User: A tryptophan sits on a helix of this target, a Mycobacterium aminoglycoside phosphotransferase. How does the starting minibinder meet it?

Target: MGVLERADDLAVRVFWFLGDHWLGHRSPTDEEVGELRAAAFQFSEEEAHGYDPLVARACDMATAVLELLSPLRTPDSVAKLKDASDAYQQARLR

Starting binder: SLEEELLAAVEADDEPAYREKLDELMREAFGSEDPKVKEALQKAKKRFDDAFESAESPEDAKEKVKKVIVLFIEDLQ

In silico complex, binder last:
Amino acid sequence: MGVLERADDLAVRVFWFLGDHWLGHRSPTDEEVGELRAAAFQFSEEEAHGYDPLVARACDMATAVLELLSPLRTPDSVAKLKDASDAYQQARLR
Amino acid sequence: SLEEELLAAVEADDEPAYREKLDELMREAFGSEDPKVKEALQKAKKRFDDAFESAESPEDAKEKVKKVIVLFIEDLQ
């Protein structure tokens, strides 16, 4: 509902995605990928105008998701997503 | 309570259930202003990272994740 509630939801989705994908867990389903992409896309479109540093970290995380799930993915994309998620959580829990 | 439901799902080894309930609990914890809750979530995050990084297999990761969930519930109390 609110922007931070949506950002927290995205962080939780990223948490499982990273745990399942790169840390020796199962591959995500097409449904899980689609839901992650949709959450990131909607968030990125809605938050372009924010000055809140915490929202900025959430936007960074959303951008990293969209890069990872796109043809522009690089070998570094998963690490970038992890770093962006860590930065968001660090800022969120300050 | 959500914590009781989560623990029951972990003990039942019901992964869809405990993932859903943990998601809900983590979202509630993110929104909390209570320093004790913030600290519990910070500890849980580090423990989850360690669990995934040290896991030797999906089964090993699952067992380690379940242990971290129990510790998270304990830290919240």

Advisor: The binder's second helix surrounds that tryptophan, W16, with R19, L22 and D23, joined by F52 from its third helix. The site extends across target F15 and V12 to L93. All structures here are modeled, so every binding effect is a prediction.

User: Binder E15, on the second helix, has no steady target contact. Does E15K improve the design?

Advisor: It appears not; predicted binding worsens sharply. The lysine gains a salt bridge to target D20 and a hydrogen bond to H25, so the contacts don't explain the loss.

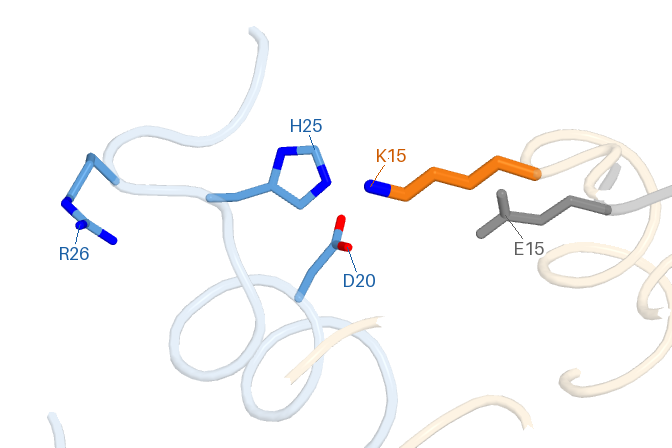
E15K near target D20, H25 and R26, with the old side chain gray, the new one orange and target residues blue. Throughout, dashed lines are the polar contacts of just the one model drawn; the description keeps to bonds found in a majority of the models.

User: G31, late in that helix, grazes target D8 and R92. Should G31A keep, gain or lose binding?

Advisor: It is predicted to gain, and becomes the best design so far. Its own contacts hardly change; alanine may steady the helix better than flexible glycine.

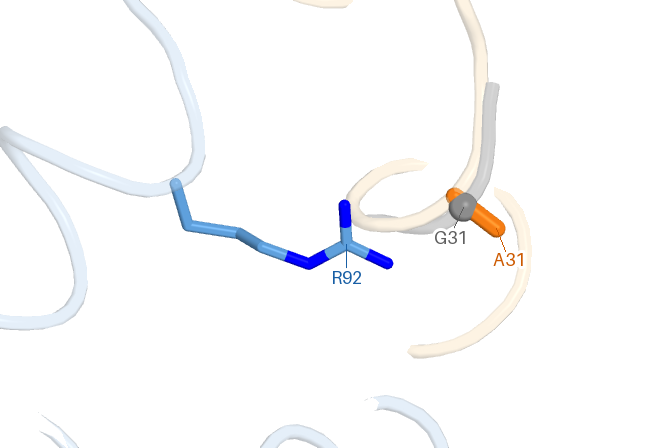
G31A beside target R92.

User: Binder R27 packs against target D9 and forms a salt bridge with it. Does R27N outperform the best design so far?

Advisor: No, it is predicted to underperform. Asparagine hydrogen-bonds to D9's backbone, probably a poor substitute for arginine's reach and charge.

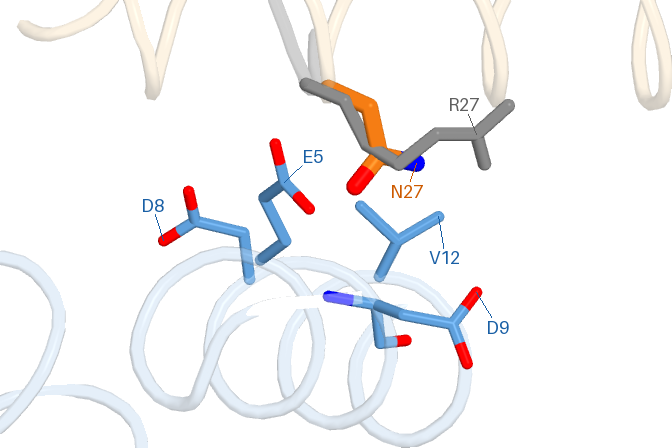
R27N with target E5, D8, D9 and V12.

User: K38, on the third helix, rests against target L93. Is K38R an improvement?

Advisor: Apparently not; modeled binding weakens. Arginine keeps L93 and hydrogen-bonds to target R92's backbone, but the neighboring positive charges may repel.

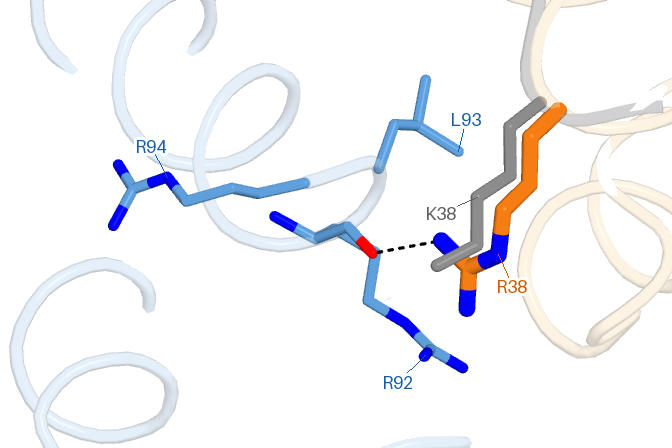
K38R with target R92, L93 and R94.

User: Binder R27, L41 and F48 touch target D9, L93 and F15, respectively. What is expected of R27Y/L41V/F48P?

Advisor: A large predicted loss, with no reliable bound arrangement. Proline may disrupt the third helix, though the swaps cannot be separated.

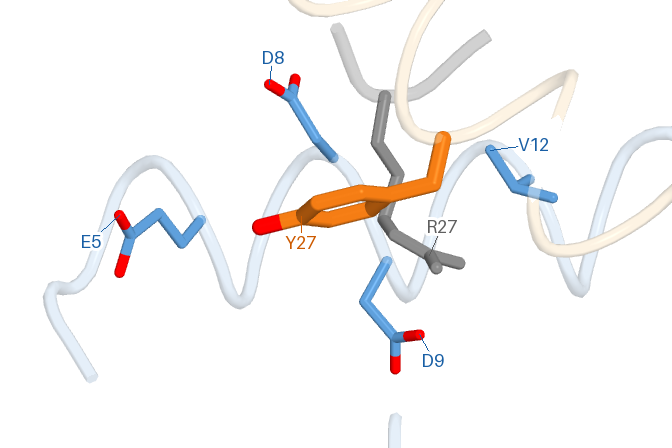
R27Y with target E5, D8, D9 and V12.

User: Binder A29 brushes target L93, K45 meets D86 and Q89, and D49 pairs with K82. Does A29N/K45G/D49S come out ahead?

Advisor: No, it is predicted to fall far behind. Both original salt bridges disappear, although S49 hydrogen-bonds to K82 and binder E53 pairs with it. Binder M26 and F30 lose some packing, and glycine may loosen the helix.

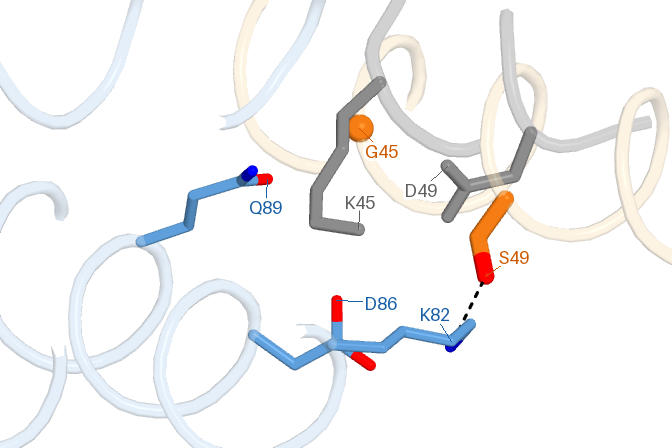
K45G and D49S with target K82, D86 and Q89.

User: A61, on the fourth helix, just reaches target H25. Does A61S help?

Advisor: It appears not; predicted binding is about the same. Serine makes no steady contact, suggesting the touch matters little.

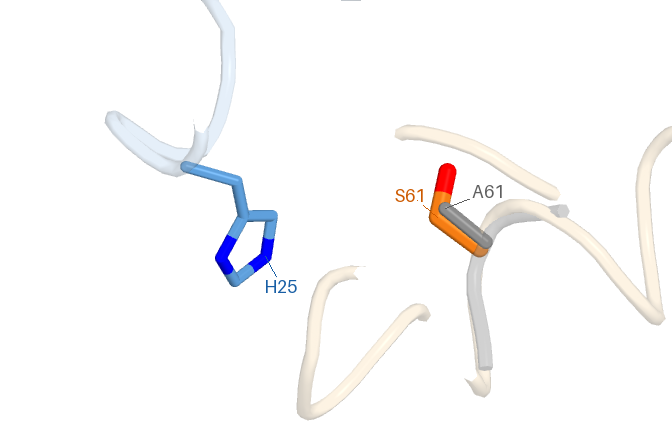
A61S near target H25.

User: Binder A31 skims target D8 and R92, L41 meets L93, and F52 covers F15, G19 and L23. How should A31E/L41M/F52L fare?

Advisor: It is expected to lose heavily. M41 keeps L93, but L52 leaves F15 and G19 for W22, retaining L23, while E31 approaches the acidic target E5 and D8. Lost aromatic packing and repulsion could both contribute.

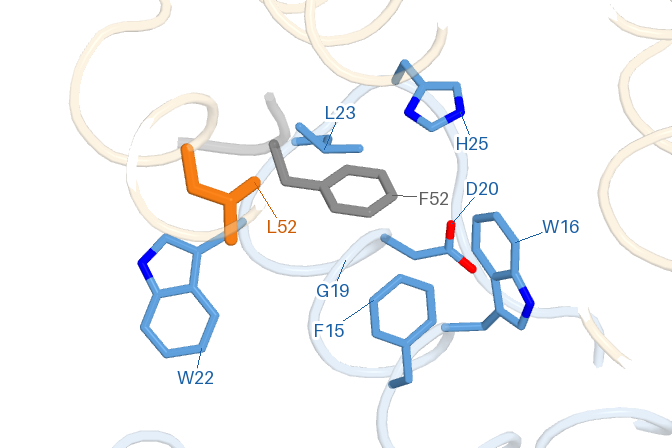
F52L with target F15, W16, G19, D20, W22, L23 and H25.

User: Binder L22 lies on target W16, F48 on F15, and A31 near D8 and R92. Is L22Y/A31R/F48Y stronger?

Advisor: No, far weaker by prediction. Y22 adds F15 contact and Y48 hydrogen-bonds to the target backbone at F15 and G19, but binder M26, R27 and F30 each lose packing. The extra bulk may shift the second helix.

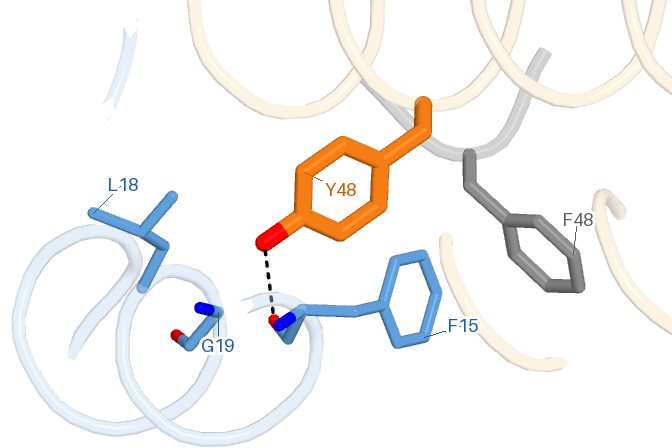
F48Y with target F15, L18 and G19.

User: Binder L22 touches target W16, while L41 and Q42 flank L93. Does L22T/L41K/Q42N improve things?

Advisor: It appears not; predicted binding drops steeply. All keep their partners, but binder F30 and K38 lose L93, suggesting a disturbed hydrophobic cluster.

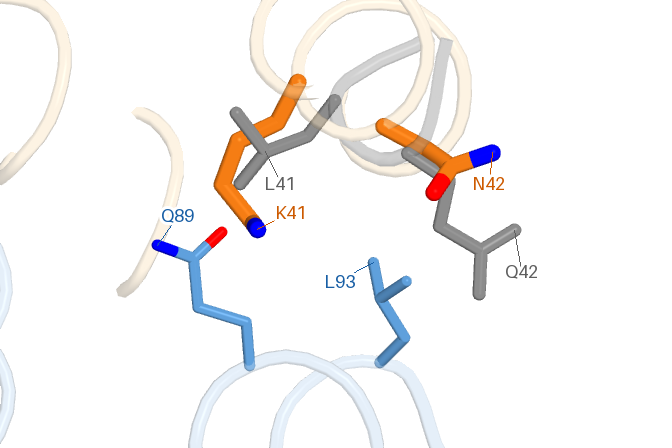
Q42N and L41K with target Q89 and L93.

User: And A31R alone, replacing the alanine that skims target D8 and R92?

Advisor: Likely to lose binding in the model. Contacts remain marginal; arginine may offer little beyond bulk and positive charge near R92.

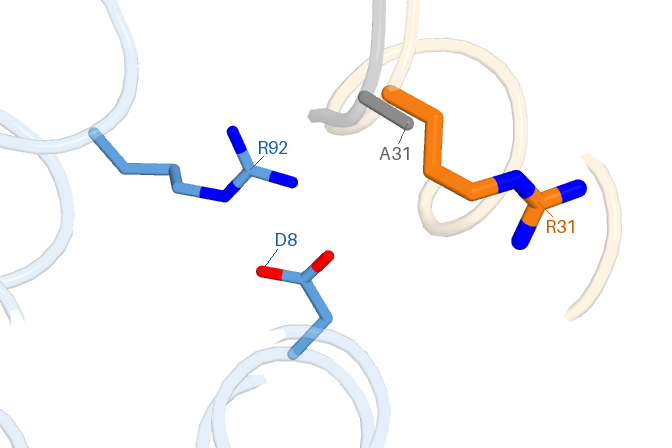
A31R with target D8 and R92.

User: Binder R19 lies on target W16 and pairs with D20, close to R26. Does R19W beat the best design so far?

Advisor: No, it is predicted to be far worse, with no dependable docking. Tryptophan cannot form the salt bridge and may crowd W16.

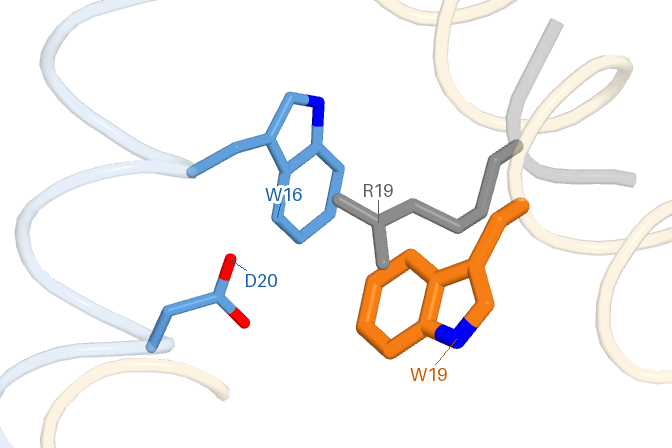
R19W with target W16 and D20.

User: Binder D23 touches target V12 and hydrogen-bonds to W16, K45 pairs with D86 near K82 and Q89, and loop residue E56 has no steady partner. Does D23S/K45L/E56D help?

Advisor: It appears so; predicted binding improves, making this the best design so far. S23 keeps the hydrogen bond, D56 stays unengaged, and L45 packs on target F15 and Q89. Hydrophobic contact and relief from K82's charge may outweigh the lost salt bridge, but no swap is isolated.

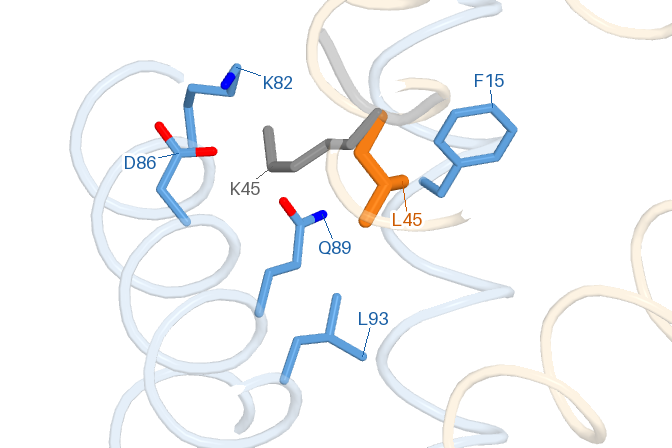
K45L with target F15, K82, D86, Q89 and L93.

User: Binder E15 is unengaged, M26 covers target V12 and F15, and A61 now meets L23. Should E15Y/M26N/A61I gain or lose?

Advisor: It is expected to lose a great deal. Y15 reaches W16 and D20, and I61 keeps L23, but N26 only grazes V12. Lost methionine packing is plausible as a cause, as is changing E15.

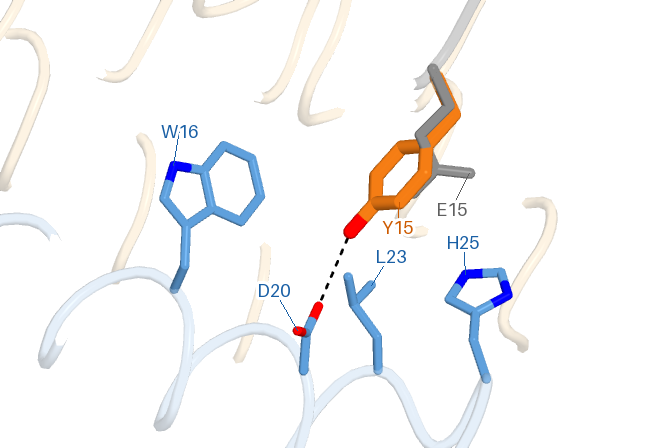
E15Y with target W16, D20, L23 and H25.

User: E53, on the third helix, brushes target W22. Does E53K do better?

Advisor: No, predicted performance is on par. Lysine packs on W22 but nears target K82's positive charge, effects that may cancel.

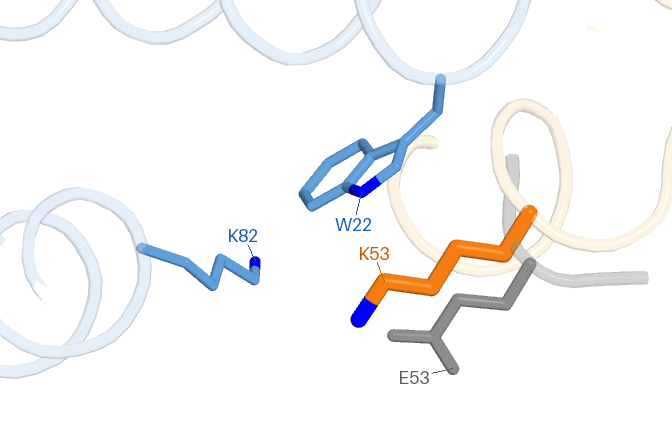
E53K with target W22 and K82.

User: Binder R19 engages target W16 and D20, A31 skims D8 and R92, and L41 meets L93. Is R19Y/A31G/L41R an improvement?

Advisor: Apparently not; modeled binding is much worse. Y19 keeps W16 without the salt bridge, and R41 keeps L93 while binder F30 loses it. These changes and the returning glycine could each hurt.

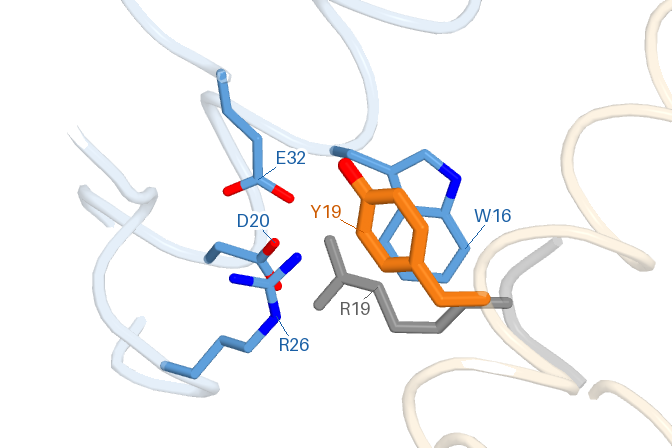
R19Y with target W16, D20, R26 and E32.

User: Binder L22, A29 and A61 touch target W16, L93 (lightly) and L23. What about L22N/A29S/A61S?

Advisor: It is predicted to keep its binding. N22 and S61 hold their partners, S29 loses its own, and binder V65 reaches W16, perhaps compensating.

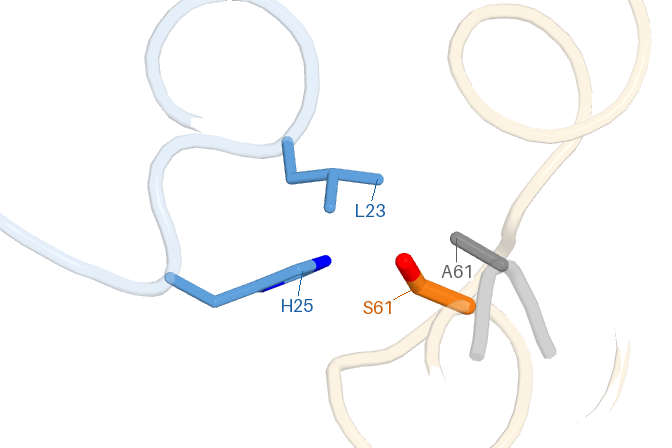
A61S with target L23 and H25.

User: Binder E15 has no steady partner, Q42 packs on target L93 and hydrogen-bonds to its backbone, and P58 meets H25. Does E15T/Q42I/P58Q outperform the best design so far?

Advisor: No, the prediction is about level. T15 stays unengaged, while I42 and Q58 keep the packing, so the lost hydrogen bond seems dispensable here.

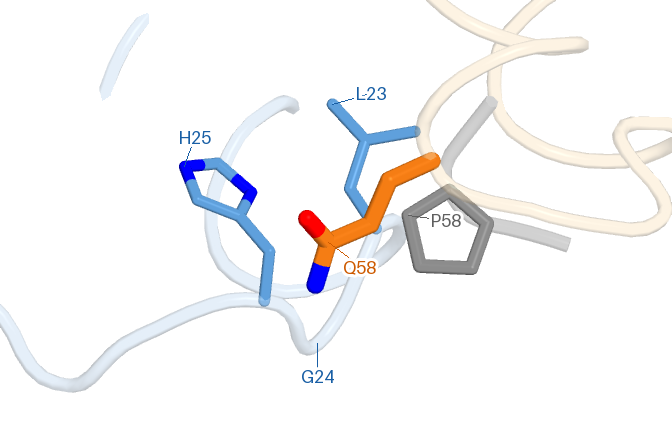
P58Q with target L23, G24 and H25.

User: Which design is best overall, and what does this target want?

Advisor: The best carries D23S/G31A/K45L/E56D, with a confidently modeled interface and far better predicted binding than the start.

Final binder: SLEEELLAAVEADDEPAYREKLSELMREAFASEDPKVKEALQKALKRFDDAFESADSPEDAKEKVKKVIVLFIEDLQ

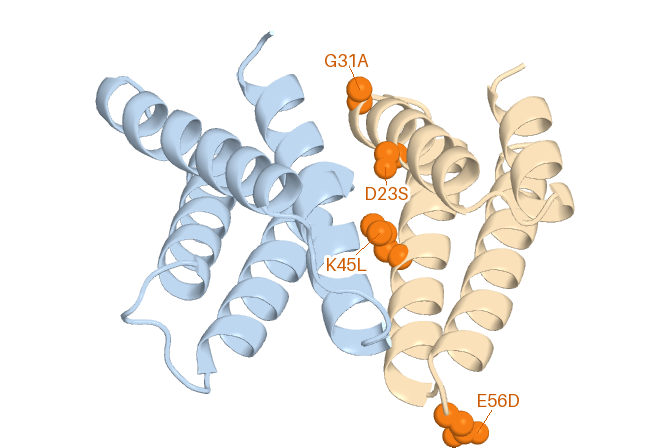
The final complex, target pale blue and binder pale orange, with side chains that differ from the start as orange spheres.

The predictions favor a hydrophobic center: binder M26, L45, F48 and F52 around target F15, and F30 and L41 against L93, though support comes from contacts and combined swaps. At target W16, they favor binder R19 pairing with D20, and accept a small hydrogen-bonding residue at 23. Elsewhere they prefer arginine at 27 near target D9, lysine at 38 and alanine at 31. Binder positions 22, 29, 42, 53, 58 and 61 tolerate some change.

They disfavor aromatics at 19, lysine at 15 and arginine at 31 or 38 near target R92. Designs with charge at 41, or proline or glycine in the third helix, also fare poorly, always alongside other swaps. New polar contacts count for little in these predictions when the central packing slips.